# Designing a nanobody against a DUF4054 domain-containing protein

The target is a DUF4054 domain-containing protein from Oscillospiraceae: MSLKNVTDRFLMLSGLGESDLKRWTPLCRDSLEYIESRLKNKDNSNENVCRISSAAAALAYYSYCLTTGTSGNPKRFKAGDIEIEQDYTQLTESAKALWLCEKEKISDLLKEEGFYFGRIIT

The starting nanobody, numbered sequentially rather than by an antibody scheme, is: QVQLQESGGGLVQPGGSLRLSCAASGSIFSFNFGGWYRQAPGKQREPVAISILGQFIFYAEPVKGRFTISRDNAQNKVYLQMNSLKPEDTAVYYCWLDDLFLDIESWGQGTQVTVSS

Modelled complex:
Amino acid sequence: MSLKNVTDRFLMLSGLGESDLKRWTPLCRDSLEYIESRLKNKDNSNENVCRISSAAAALAYYSYCLTTGTSGNPKRFKAGDIEIEQDYTQLTESAKALWLCEKEKISDLLKEEGFYFGRIIT
Amino acid sequence: QVQLQESGGGLVQPGGSLRLSCAASGSIFSFNFGGWYRQAPGKQREPVAISILGQFIFYAEPVKGRFTISRDNAQNKVYLQMNSLKPEDTAVYYCWLDDLFLDIESWGQGTQVTVSS
């Protein structure tokens, strides 16, 4: 799959610029590889590659939003605390919702999760 | 589904160390996100150390270089080694796991860490 498709979409989602790619391309790469390891087939149509890339970018973006929460402490003031913490929480919640939506859109391409959840514990 | 229980909290002097442990009742190998959050009195719960996809580890700036997260999937445990503890680290620490494919999120009940002379 094309890593460039994932990084382009990640920049669009995050609002970051090309100068930030050195720091964040490894996260995008690992997100793509993580999804690829769960695909039924190695070879995919252009339509499937687009869907896979969108899902990988969403996963990377959610991971990025989690790291934003570790970059500093939210400020806790009466009015400011509410607005700051809502933006912070809303971004992370929105990013997770996007991932879940994108994962559903590629569910037909993924291996069945039942084997990983119920039968591999040992 | 998965139940988490923290241990290893307590009272420690500034500059001391603690190792928090989080035991899971079920397998954690499928959980692609895991970590530790903390909540001081009157503050919102905040991330401390997050392991992403088993490969990326991010630390909050106040703890970077002092805290280390690790996982033992065979024993279903997540650890937080806390060195050079400061009074500002005083909080309830929570273990957190999330399986983004199954949309299963689990939190522990918390363990108190108090850093005070």
């Amino acid at each position: 799959m094309s890593l460039k498709n994932v990084t382009d979409r990640f920049l669009m989602l995050s609002g970051l610029g090309e100068s930030d790619l050195k720091r964040w391309t490894p996260l995008c790469r690992d997100s793509l590889e993580y999804i690829e390891s769960r695909l039924k087939n190695k070879d995919n149509s252009n339509e499937n590659v687009c869907r896979i890339s969108s899902a990988a970018a969403a996963l990377a973006y959610y991971s990025y939003c989690l790291t934003t929460g570790t970059s500093g402490n939210p400020k806790r003031f009466k009015a400011g605390d509410i607005e700051i913490e809502q933006d912070y929480t809303q971004l992370t919640e929105s990013a997770k919702a996007l991932w879940l939506c994108e994962k559903e859109k590629i569910s037909d391409l993924l291996k069945e999760e039942g084997f990983y959840f119920g039968r591999i514990i040992t | 589904q998965v139940q988490l229980q923290e241990s290893g909290g307590g009272l420690v002097q500034p500059g001391g160390s603690l190792r928090l442990s989080c035991a899971a009742s079920g397998s954690i190998f499928s959980f692609n996100f895991g970590g530790w959050y903390r909540q001081a009195p009157g503050k919102q719960r905040e991330p401390v150390a997050i392991s992403i996809l088993g490969q990326f580890i991010f630390y909050a700036e106040p703890v970077k270089g002092r805290f280390t997260i690790s996982r033992d999937n065979a024993q279903n445990k997540v650890y937080l080694q806390m060195n050079s503890l400061k009074p500002e680290d005083t909080a309830v620490y929570y273990c957190w796991l999330d399986d983004l494919f199954l949309d299963i999120e689990s939190w522990g009940q918390g363990t108190q860490v108090t850093v005070s002379s």

Every structure here is predicted, and each effect comes from comparing computed interfaces, not from measurement.

## CDR3 and its neighboring loops

The first variant, L100G in the binder's CDR3, comes out far behind the starting design in the prediction. The leucine lies against target Y62, K96 and W99, and its backbone hydrogen-bonds to W99. With glycine, the binder cannot be placed reliably. Glycine removes a hydrophobic side chain and frees the backbone, and either could unsettle the loop.

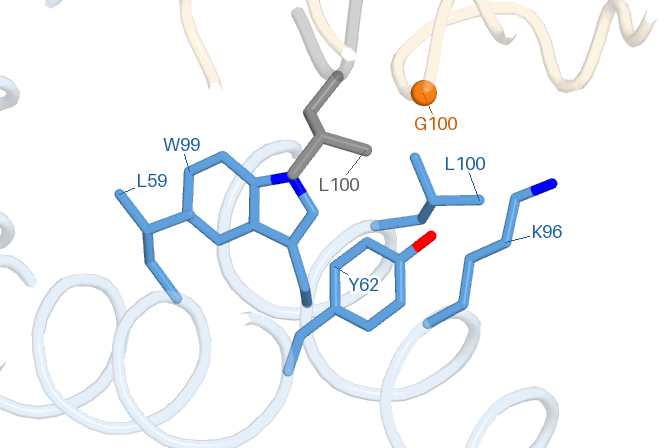
L100G beside target L59, Y62, K96, W99 and L100, with the old side chain gray, the new one orange and target residues blue. Throughout, dashed lines are the polar contacts of just the one model drawn; the text follows the consensus of the predictions, so the two can differ.

I104L, farther along CDR3, is predicted to be harmless but no help. Neither isomer makes lasting contact with the target, so the starting design remains the running best.

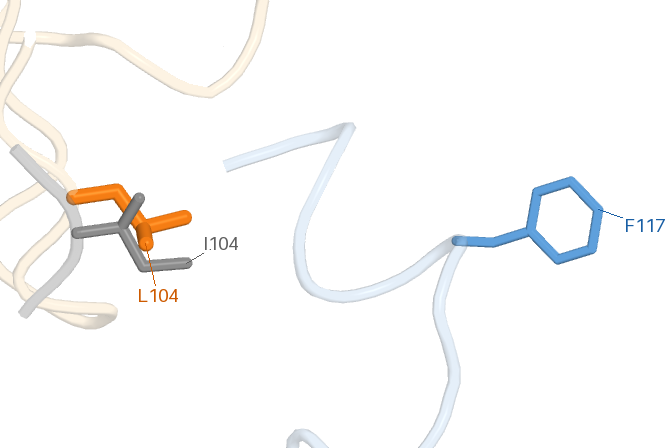
I104L with target F117.

With I52T in CDR2, computed binding goes up. Isoleucine simply rests against target S63, whereas threonine hydrogen-bonds to it and also touches L66 and T67. The binder shifts, and its D98 gains a hydrogen bond to target Y62. A smaller side chain with a hydroxyl plausibly suits this partly polar helix face. The variant becomes the running best.

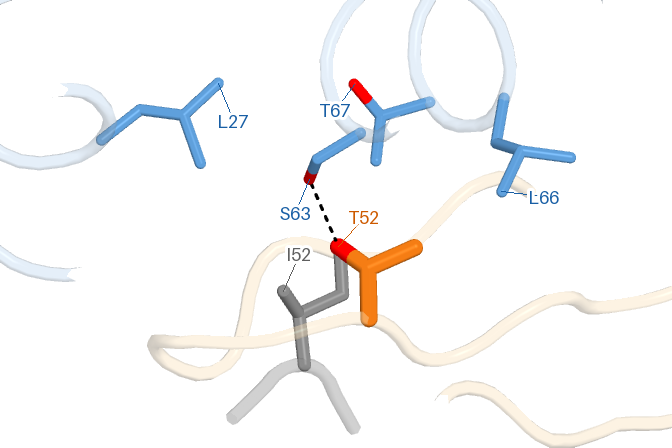
I52T with target L27, S63, L66 and T67.

D98E in CDR3 leaves computed binding about level and is not kept. Glutamate is longer than aspartate but makes the same hydrogen bond to target Y62 and salt bridge to K96. Elsewhere, binder F101 gains a backbone hydrogen bond to target Y34, while binder T52 loses its bond to S63.

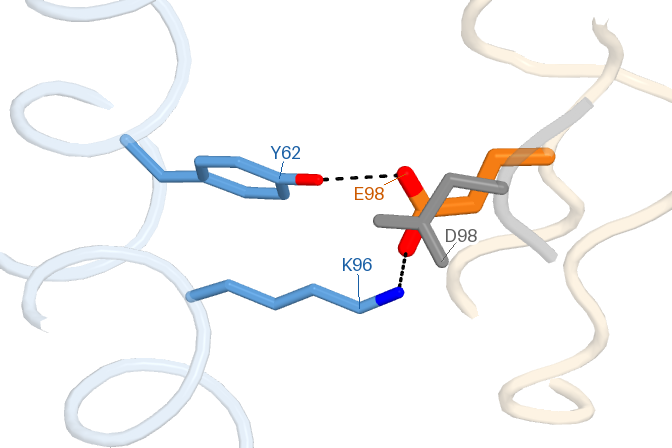
D98E with target Y62 and K96.

L100G, now made in the design carrying T52, is again computed to be highly unfavorable. Here the leucine sits among target Y34, L59, Y62 and W99, and glycine once more leaves the binding position uncertain. The same result in both backgrounds suggests that this leucine anchors CDR3.

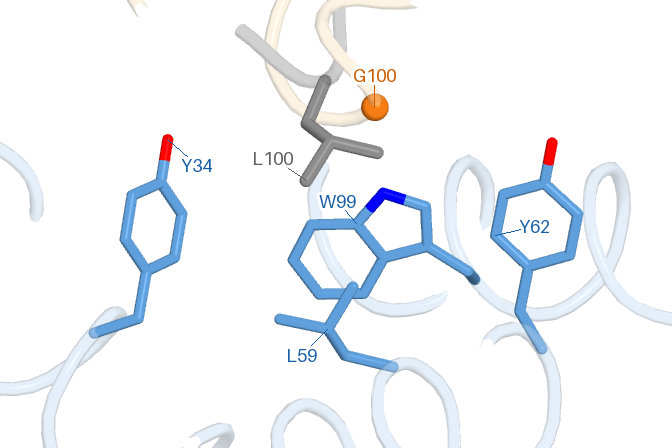
L100G with target Y34, L59, Y62 and W99.

Pairing N32I in CDR1 with F101A in CDR3 makes little predicted difference, and neither swap is kept. Binder N32 only grazes target Y34, and isoleucine finds no stable partner. Alanine gives up the phenylalanine's contacts with target Y34, R38 and L110 but retains the backbone hydrogen bond to K103. The binder moves, and target K103 gains a salt bridge from binder D103 and a backbone hydrogen bond from binder L100. These may offset the lost ring.

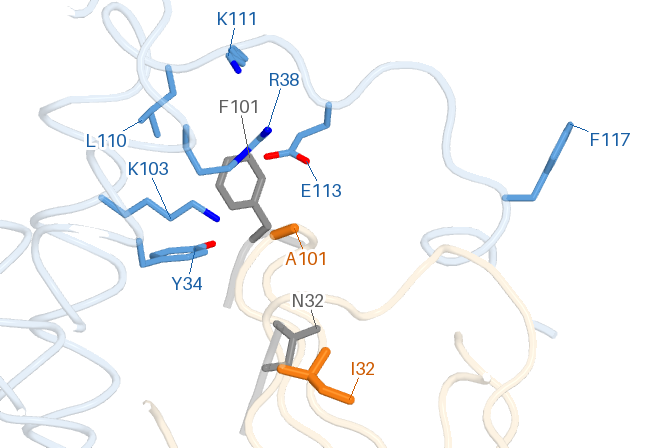
F101A and N32I with target Y34, R38, K103, L110 and E113.

## The aromatic positions

F58I in CDR2 is predicted to bind far more weakly than the running best. The phenylalanine lies against target T67, and with isoleucine no dependable binding arrangement emerges. A branched side chain may be unable to replace the flat ring, though so modest a contact does not explain so large an effect.

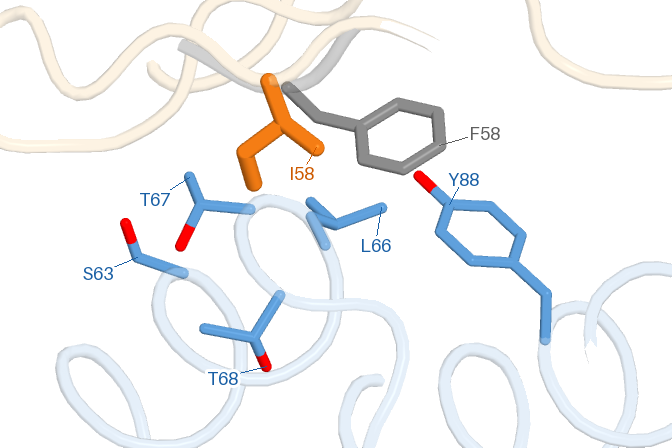
F58I, laid onto the earlier design's pose, with target S63, L66, T67, T68 and Y88.

Computed binding also drops steeply with F33H in CDR1. The phenylalanine contacts target Y62, S63 and L66. Histidine hydrogen-bonds to S63 but loses Y62, and as the binder shifts, its T52 no longer bonds to S63. A polar ring seems a poor substitute in this largely hydrophobic spot.

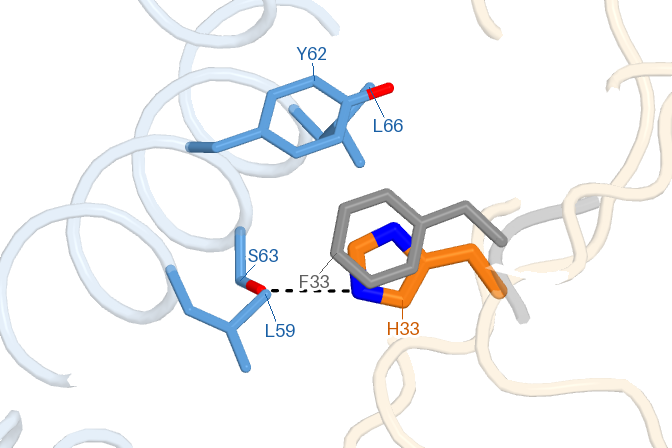
F33H with target L59, Y62, S63 and L66.

L53F in CDR2 comes out ahead in the prediction. Leucine reaches target Y34 and L59, and phenylalanine keeps both while spreading over L27, D30 and S31. Binder F33 also regains a contact with target L59. The broader ring probably fills space that leucine leaves empty. The running best now carries T52 and F53.

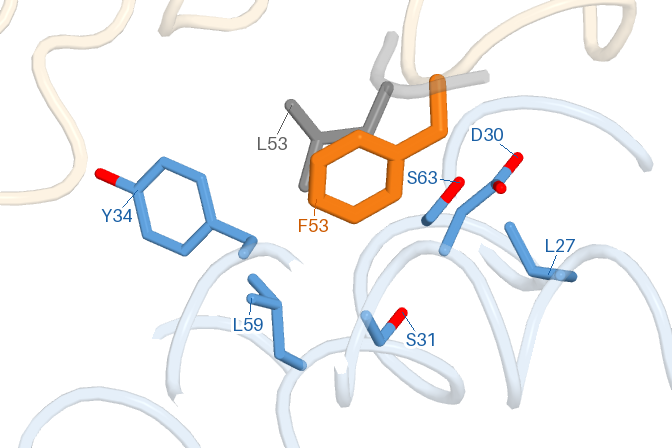
L53F with target L27, D30, S31, Y34, L59 and S63.

Together, the CDR2 swaps F53H and F56N are predicted to be very harmful. H53 adds a hydrogen bond to target S31 but loses L27. N56 keeps L27 but leaves target W24 and P26, which the phenylalanine covers. Reduced hydrophobic contact is a likely cause, although the cost cannot be assigned to either swap.

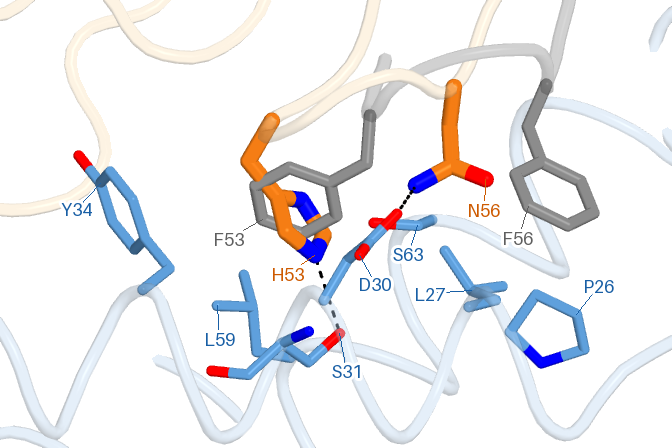
F53H and F56N with target P26, L27, D30, S31, Y34, L59 and S63.

F33Y adds only a hydroxyl, yet it falls far behind the running best in the prediction. Like histidine, tyrosine hydrogen-bonds to target S63 while binder T52 loses that bond. The ring also loses target L59 and Y62. The site appears to have little tolerance for an extra polar group.

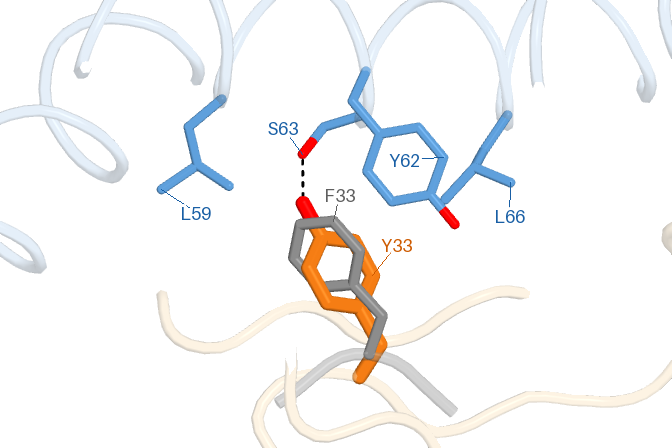
F33Y with target L59, Y62, S63 and L66.

The CDR3 pair F101Y and D103T is computed to be unfavorable. Tyrosine keeps the phenylalanine's contacts with target R38, K103 and E113 and adds Y34 and W99. Threonine reaches target Y62 and K96 as well as the target's L100, which the aspartate already touches. However, the binder shifts, pulling its F33 off target L59 and Y62 and breaking the bond from its T52 to S63. Those losses may outweigh the local gains, but neither swap is tested alone.

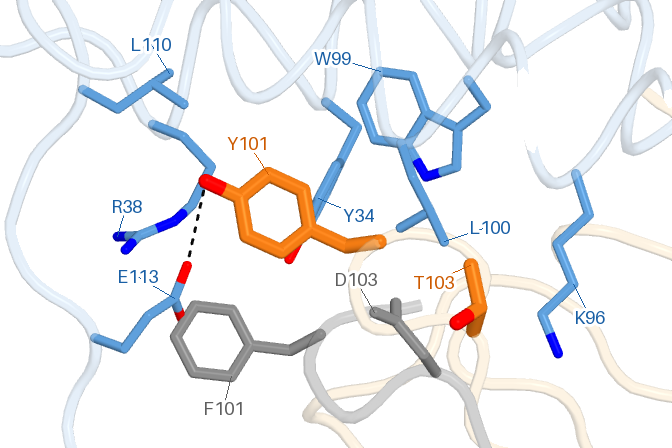
F101Y and D103T, with the old binder laid onto the new pose, beside target Y34, R38, K96, W99, L100, L110 and E113.

F33W sends computed binding sharply down. The bulky indole hydrogen-bonds to target S63 and touches L27 and T67, abandoning L59, Y62 and L66. The binder moves, and its T52 trades target S63 for D30.

Histidine, tyrosine and tryptophan at binder position 33 thus all lose target Y62 and take over the hydrogen bond to S63. D98E breaks the T52 bond at little predicted cost, so the ring's own fit is probably the larger factor.

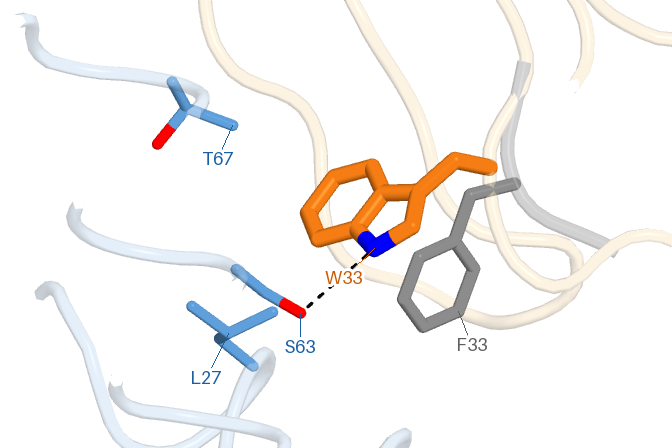
F33W, with the old binder laid onto the new pose, beside target L27, S63 and T67.

## The edges of the interface

The variant combining N32D in CDR1 with F101M in CDR3 is predicted to bind more tightly than the running best. Aspartate turns a glancing contact with target Y34 into a hydrogen bond. Methionine keeps target R38 and the backbone bond to K103, gives up E113, and gains Y34, W99 and L110. Binder L100 also recovers its contact with target W99. A carboxylate is a good acceptor for a tyrosine hydroxyl, and flexible methionine may mold to this surface better than a ring. Their separate contributions are unknown, and both are carried forward.

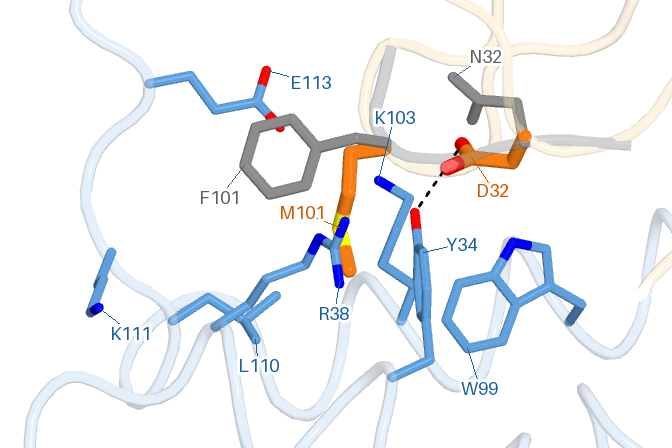
F101M and N32D with target Y34, R38, W99, K103, L110 and E113.

F56H in CDR2 with D98E in CDR3 leaves the prediction essentially unchanged, so the running best stands. Histidine loses target W24 but stays against P26 and L27, adding hydrogen bonds to D30 and the L27 backbone. Glutamate again preserves the links to target Y62 and K96. The new polar bonds may roughly repay the lost hydrophobic contact.

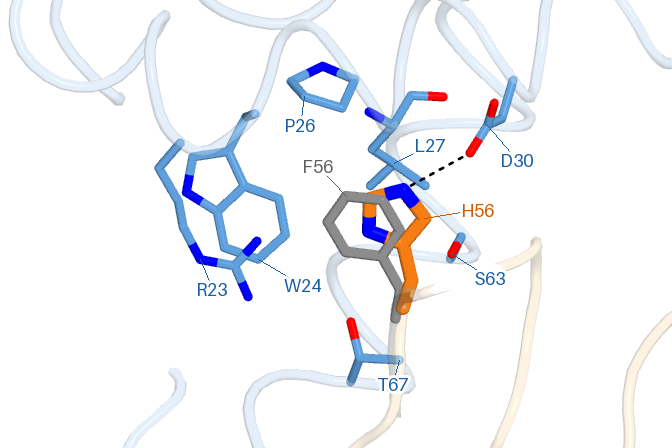
F56H with target R23, W24, P26, L27, D30, S63 and T67.

Q55R in CDR2 is predicted to be harmful and is not kept. Glutamine just brushes target P26, while arginine forms a salt bridge with D30. Meanwhile, binder F56 loses target W24 and binder M101 loses L110. A salt bridge at an edge competes with water and may return too little to cover those losses.

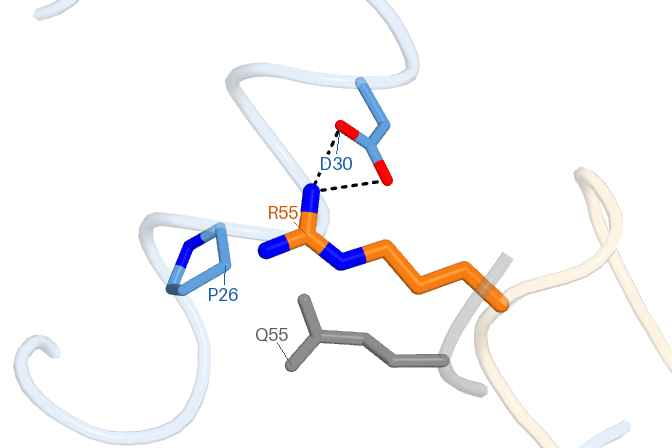
Q55R with target P26 and D30.

## The resulting complex

The best design carries N32D, I52T, L53F and F101M. It comes out far ahead of the start in the prediction, with a confidently modelled interface.

Its sequence is: QVQLQESGGGLVQPGGSLRLSCAASGSIFSFDFGGWYRQAPGKQREPVAISTFGQFIFYAEPVKGRFTISRDNAQNKVYLQMNSLKPEDTAVYYCWLDDLMLDIESWGQGTQVTVSS

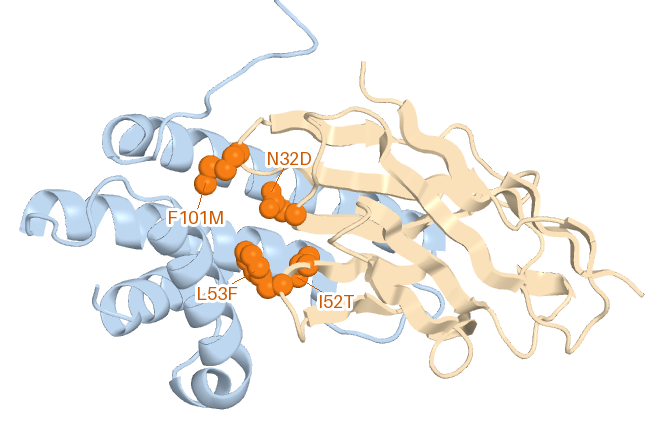
The whole final complex, with the target pale blue, the binder pale orange and the side chains that differ from the start as orange spheres.

## What this target wants from a binder

The predictions favor hydrophobic coverage of the target's helices. Binder F33 lies against target Y62, S63 and L66, and binder L100 sits among Y34, L59, Y62 and W99. Position 53 prefers phenylalanine to leucine over the target surface from L27 to Y34, and position 58 prefers it to isoleucine beside target T67. Binder F56 covers target W24, P26 and L27, though histidine appears tolerable alongside D98E.

Around these, the predictions favor well-placed polar groups: a small hydroxyl at binder 52 for target S63, and an acid of either length at 98 for Y62 and K96. Aspartate at 32, facing target Y34, and methionine at 101, reaching W99 and L110, are favored as a pair.

They argue against glycine at binder 100, polar or larger rings at 33, isoleucine at 58, arginine at 55, and the pairs F53H with F56N and F101Y with D103T. On this target, a new hydrogen bond or salt bridge is seldom predicted to help when it comes at the expense of hydrophobic fit.